The starting design is a 76-residue helical minibinder set against a YkgJ family cysteine cluster protein from Desulfobacterales. The structures and effects described here are all model-based predictions, untested by experiment.

Target sequence: MVPQEIDKAKAFYDAHGSALREDQRVHELLENYRKAIARTYEAMAEEGVLKACSQCAQGPSGSCCFEGVEDWYDPVLLLINLLLDVPLPSQREIPEACFFVGQGGCKLRGRYAFCVNFLCPKLSTGTKNGKLLRTTGEELLCGWELEREIRRRIASRTGQDLSQREVRL

Starting binder: DPFRLSPEAQEFAQRVQRRLSRASPKEAPRIIREAYDAARRLADKKPPDQRRDFFYAFLPLFQENQEDIAKLFPPQ

Residues numbered above 76 belong to the target, and lower numbers belong to the binder unless marked otherwise. The binder's second helix runs from target Trp72 and Phe114 to Trp144, where Arg40 and Asp44 form salt bridges with Glu147 and Arg148. Its third helix lies along the target helix bearing Leu133, Leu140 and Leu141, and its fourth meets Phe114, Phe118 and Leu119. Each step is compared with the baseline, the best design so far.

The first substitution is Q63E, at a third-helix glutamine that only grazes Thr127. The variant is predicted to keep about the affinity of the baseline, which stays in place. Glu63 just brushes Leu133, so this position probably sits too near the rim for the added charge to matter much.

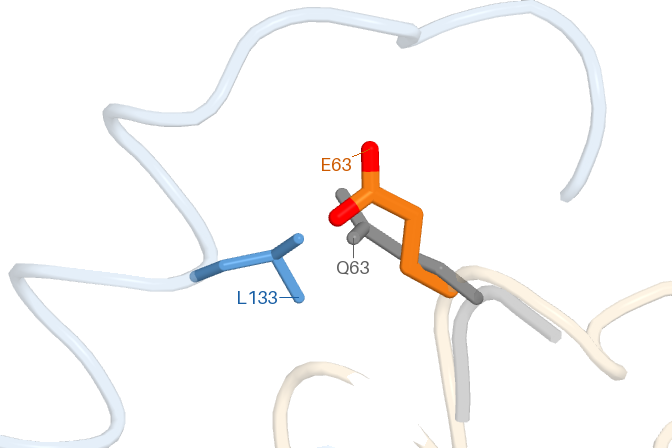
Q63E beside target Leu133, with the old binder laid onto the new pose; in the close-ups, old side chains are gray, new ones orange and target residues blue. Dashes in these pictures mark polar contacts in a single prediction; only those that persist from model to model count as bonds in the text.

F55H replaces a third-helix phenylalanine that rests against Leu140, Leu141 and Trp144. Our model estimates that it diminishes binding, so Phe55 stays. Histidine reaches the same partners, but its smaller, more polar ring likely suits this hydrophobic patch less well. Asp44 and Arg51 also lose touch with Trp144.

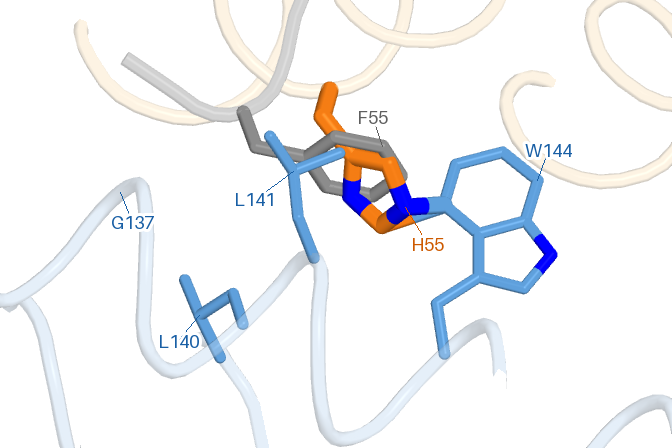
F55H among target Gly137, Leu140, Leu141 and Trp144.

R51E reverses the charge of a third-helix arginine that leans on Trp144, close to the similarly charged Arg148. The computed result is weaker binding, and Arg51 is retained. Glutamate might seem a natural partner for Arg148, but the variant cannot be placed reliably on the target, so no contacts are available to explain the loss.

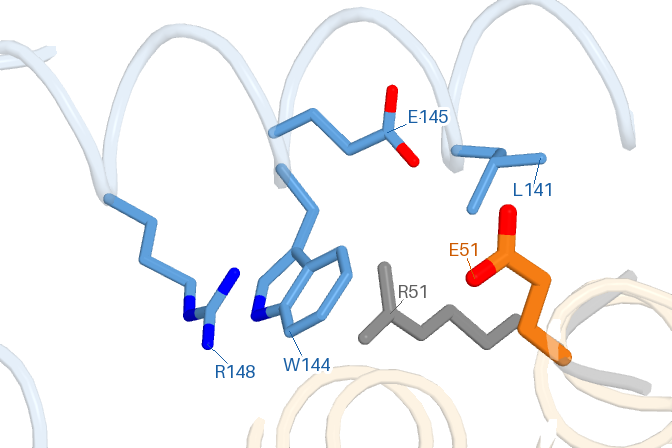
R51E laid onto the earlier design's pose, near target Leu141, Trp144, Glu145 and Arg148.

R40K and R41Q come together on the second helix. Arg40 touches Trp144 and pairs with Glu147, close to the positive Arg151, while Arg41 only skims Val167. The variant shows greatly improved predicted binding and becomes the baseline. Lys40 keeps Trp144 and Glu147 and adds a hydrogen bond to Gln164. Gln41 hydrogen-bonds to the backbone of Arg165 and Val167 and lies against Glu166 and Val167, while Arg15 and Arg19 pick up Leu169. The gain plausibly comes from securing the target's C-terminal tail, though neither substitution can be credited alone.

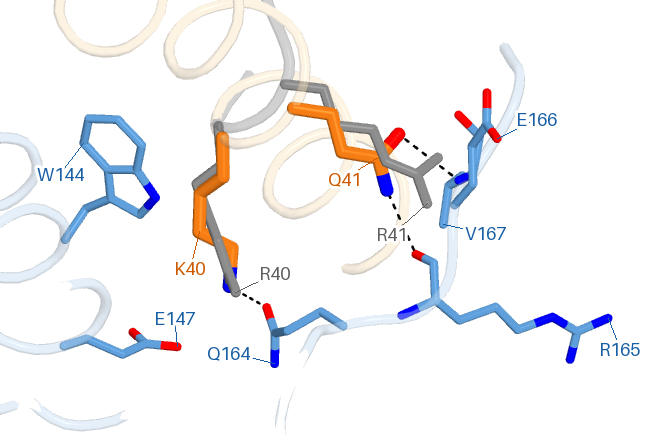
R40K and R41Q with target Trp144, Glu147 and Gln164 through Val167.

The next step pairs A35V, at a second-helix alanine just within reach of Leu169, with R51W, at the arginine on Trp144. This variant is one to drop, as it is predicted to bind worse. Val35 still hardly meets Leu169, and Trp51 settles on Glu145 and Arg148 instead of Trp144. Asp44 also leaves Trp144, and Arg15 loses its bond to Leu169. Poorer coverage of Trp144 may contribute, but the two substitutions are not separated.

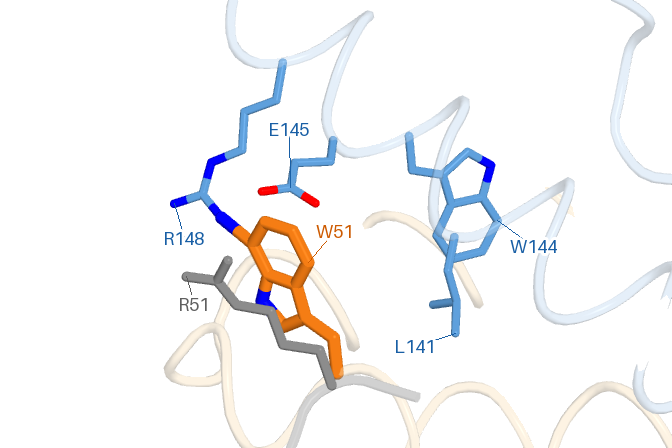
R51W near target Leu141, Trp144, Glu145 and Arg148.

Q41F puts an aromatic ring in place of the glutamine that bonds to the backbone of Arg165 and Val167. In the model it behaves as a severely compromised binder, so Gln41 stays. Phe41 touches Gln164 and Glu166, but the backbone bonds vanish, as does the bond from Lys40 to Gln164. Exposed backbone offers hydrogen-bond donors and acceptors, which likely explains why an amide serves better here than a nonpolar ring.

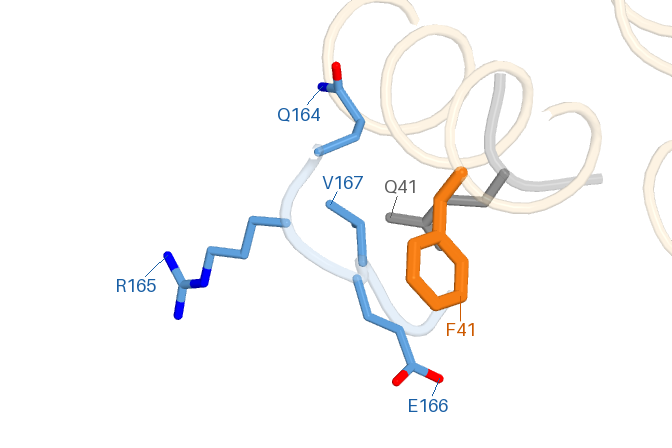
Q41F beside target Gln164, Arg165, Glu166 and Val167.

L59I and I69E alter a third-helix leucine touching Asn117 and Leu133 and a fourth-helix isoleucine touching Phe114 and Phe118. The variant is expected to lose a great deal of affinity and is set aside. Ile59 keeps only Leu133, and Glu69 finds no lasting partner. A carboxylate is a poor match for two phenyl rings, making it the likelier culprit, although the changed branching at position 59 may also cost something.

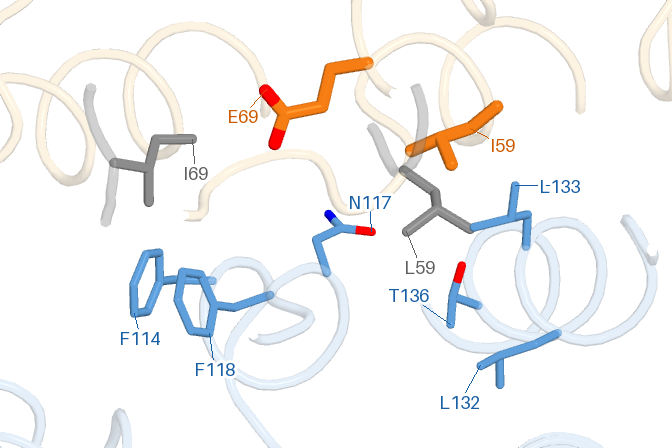
L59I and I69E with target Phe114, Asn117, Phe118 and Leu133.

R52Q removes a third-helix arginine that pairs with Glu138 and touches Leu141, while I69R again replaces the isoleucine on Phe114 and Phe118. Our model estimates that the pair sharply diminishes binding, and neither is kept. Gln52 loses the salt bridge, and Tyr56 loses its hydrogen bond to Glu138. Arg69 turns to Leu119 and bonds to its backbone, leaving both phenylalanines. Either charge at position 69 thus gives up the aromatic patch, suggesting a need for a hydrophobic side chain, though each was tried alongside another substitution.

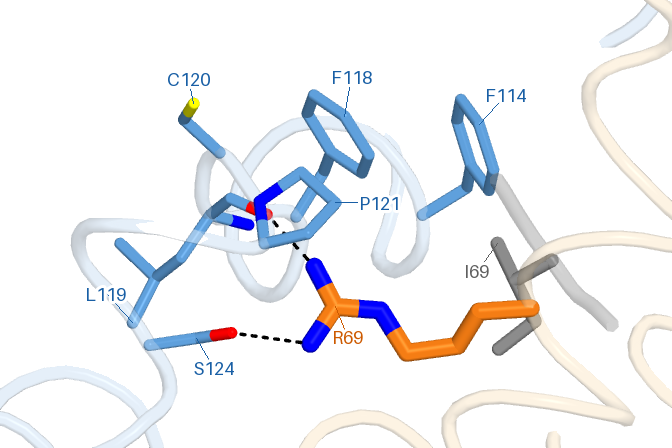
I69R near target Phe114, Phe118, Leu119 and Pro121.

A70Q lengthens a fourth-helix alanine that sits against Pro121. The computed result is tighter binding, and Gln70 joins the baseline. It lies against Phe118, perhaps because the longer side chain can cover more of that ring. Farther away, Tyr36 gains contact with Phe114 and a hydrogen bond to Asn117, while Lys40 lets go of Gln164, so a small shift in seating may also matter.

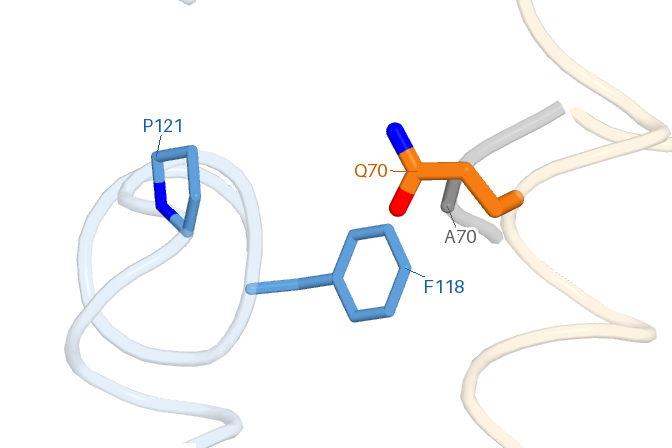
A70Q beside target Phe118 and Pro121.

P74Q changes a proline in the binder's closing loop that rests on target Phe66. The variant shows reduced predicted binding, so Pro74 remains. Gln74 still meets target Phe66, but Pro29 loses target Trp72, and Tyr36 loses its new contacts. Proline's rigidity may help hold the loop in shape; the local contacts alone do not explain the result.

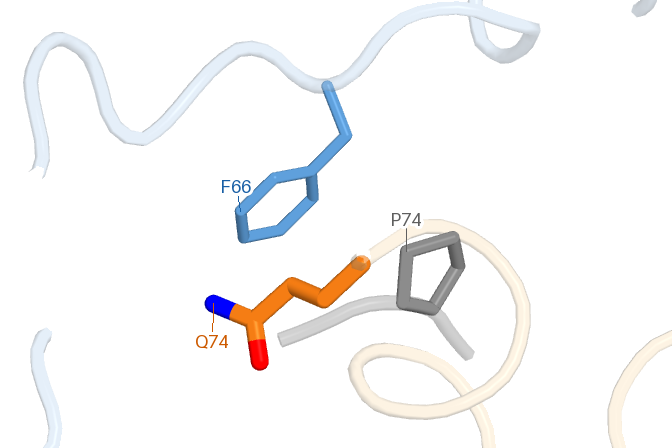
P74Q beside target Phe66.

R33P and D44E both fall on the second helix. In this baseline Arg33 only grazes target Asp71, Trp72 and Tyr112, while Asp44 touches Trp144 and pairs with Arg148. The variant is a keeper, predicted to bind better, and becomes the baseline. Pro33 rests on target Trp72, and Glu44 keeps the salt bridge while lying against both Trp144 and Arg148. Phe58 gains Leu140, and Leu59 gains Leu119 and a backbone hydrogen bond to Asn117, though Tyr36 gives up Phe114 and Asn117. Proline stacks well on aromatic rings and glutamate reaches farther than aspartate, so either could account for the gain.

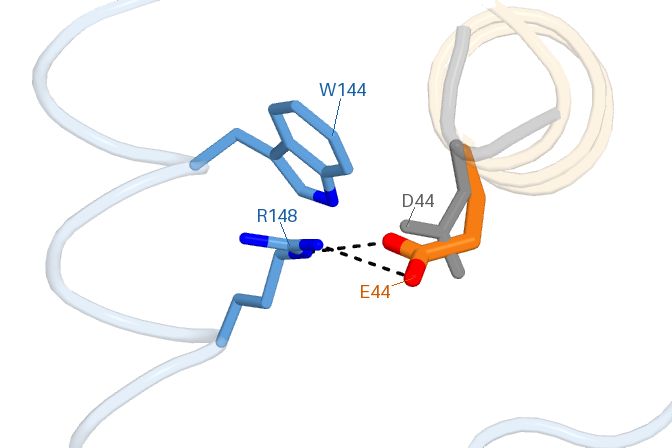
D44E with target Trp144 and Arg148.

R52F replaces an arginine that by now only brushes Glu138 and Leu141. In the model it behaves as a compromised binder and is not carried forward. Phe52 contacts Arg134, Gly137 and Glu138, while Phe58 loses Leu140. The ring's new neighbors are largely charged, so the extra contact probably does not repay the loss of a positive charge near Glu138.

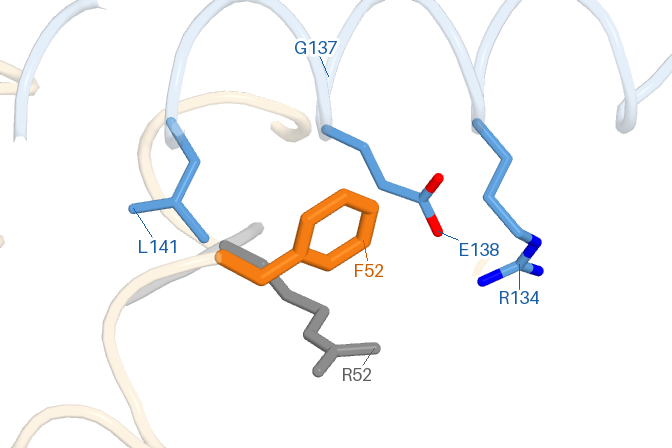
R52F near target Arg134, Gly137, Glu138 and Leu141.

Q66S shortens a fourth-helix glutamine that touches Phe118 and Pro121 and bonds to the backbone of Leu119. The variant is predicted to lose affinity, so Gln66 stays. Serine keeps those same contacts, but Phe58 loses Asn117 and Leu140, and Leu59 loses its backbone bond to Asn117. One possibility is that the shorter side chain reaches its partners only by shifting the neighboring helix.

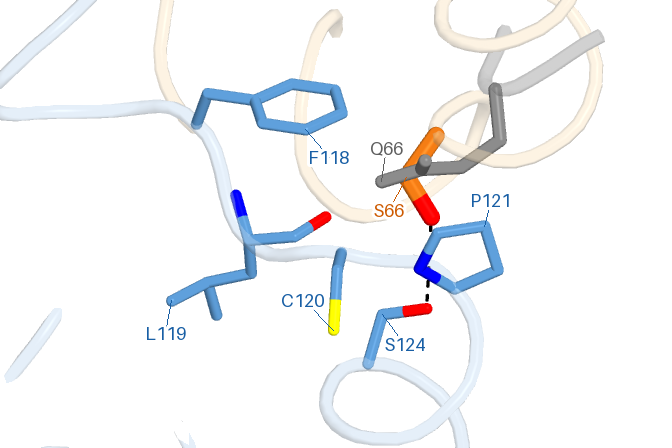
Q66S beside target Phe118, Leu119, Pro121 and Ser124.

R52F and Q66S are then combined, replacing both the arginine near Glu138 and the glutamine bonded to Leu119. Our model estimates that the combination diminishes binding, leaving the baseline unchanged. Phe52 touches Gly137 and Glu138, Ser66 has no consistent partner, and Phe3 loses Gly130 and Leu133. Each substitution is unfavorable alone, and neither appears to rescue the other.

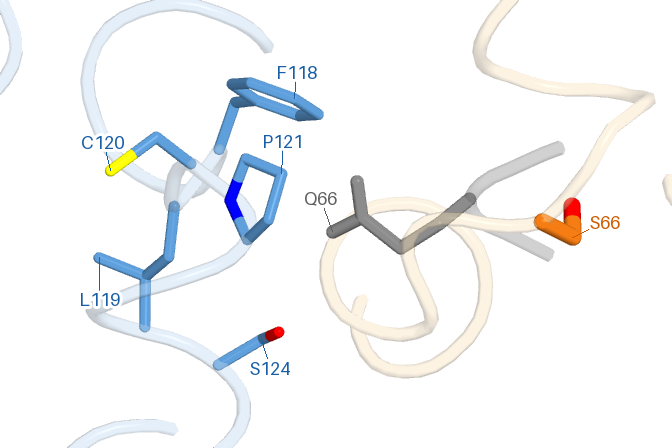
Q66S in the double variant, with target Phe118, Leu119, Pro121 and Ser124.

F58Y and L59G change neighbors on the third helix. Phe58 touches Asn117 and Leu140, while Leu59 nestles among Asn117, Leu119, Leu132 and Leu133. The computed result is weaker binding, and both are discarded. Tyr58 keeps Leu140 and trades Asn117 for Ala113, while Gly59 scarcely reaches Asn117 and Leu133. Glycine removes a hydrophobic side chain and tends to loosen helices, a likely cause, though the tyrosine's share is unknown.

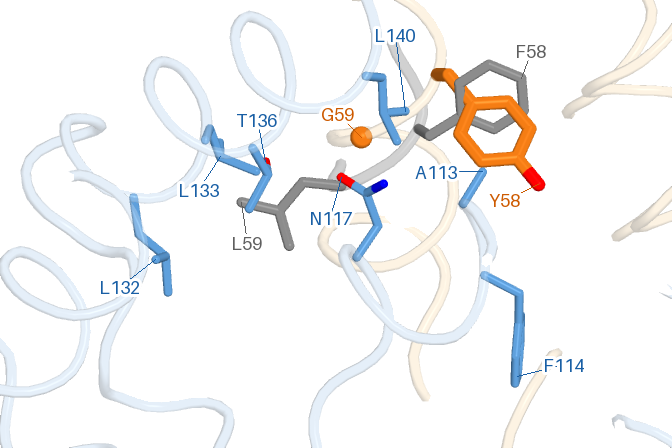
F58Y and L59G among target Ala113, Asn117, Leu132, Leu133 and Leu140.

The best design overall carries R33P, R40K, R41Q, D44E and A70Q. It is predicted to bind far better than the start, with a confidently modelled interface.

Final binder: DPFRLSPEAQEFAQRVQRRLSRASPKEAPRIIPEAYDAAKQLAEKKPPDQRRDFFYAFLPLFQENQEDIQKLFPPQ

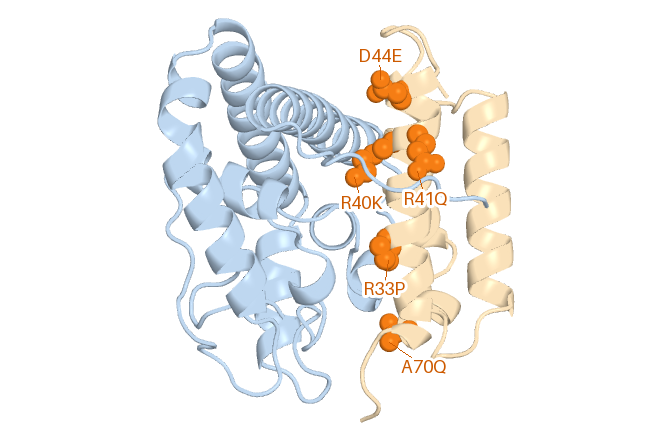
The whole final complex, with the target pale blue, the binder pale orange and the side chains that differ from the start as orange spheres.

For this target, the predictions favor a hydrophobic center: phenylalanine at binder position 55 against Leu140, Leu141 and Trp144, leucine at 59 against Leu132 and Leu133, and Phe62 and Ile69 over Phe114 and Phe118. Around Trp144 they favor long charged side chains, with Lys40 and Glu44 lying against the ring while pairing with Glu147 and Arg148, and Arg51 alongside. Glutamine suits positions 41 and 66, where it bonds to exposed target backbone, and position 70 near Phe118. Prolines at 33 and 74 meet target Trp72 and Phe66. The support for Pro33, Lys40 and Glu44 comes only from paired substitutions.

The predictions disfavor histidine at 55, phenylalanine at 41 or 52, glutamate at 51, serine at 66 and glutamine at 74. With less certainty, because other substitutions accompany them, they also argue against a charge at 69, glycine at 59 and tryptophan at 51.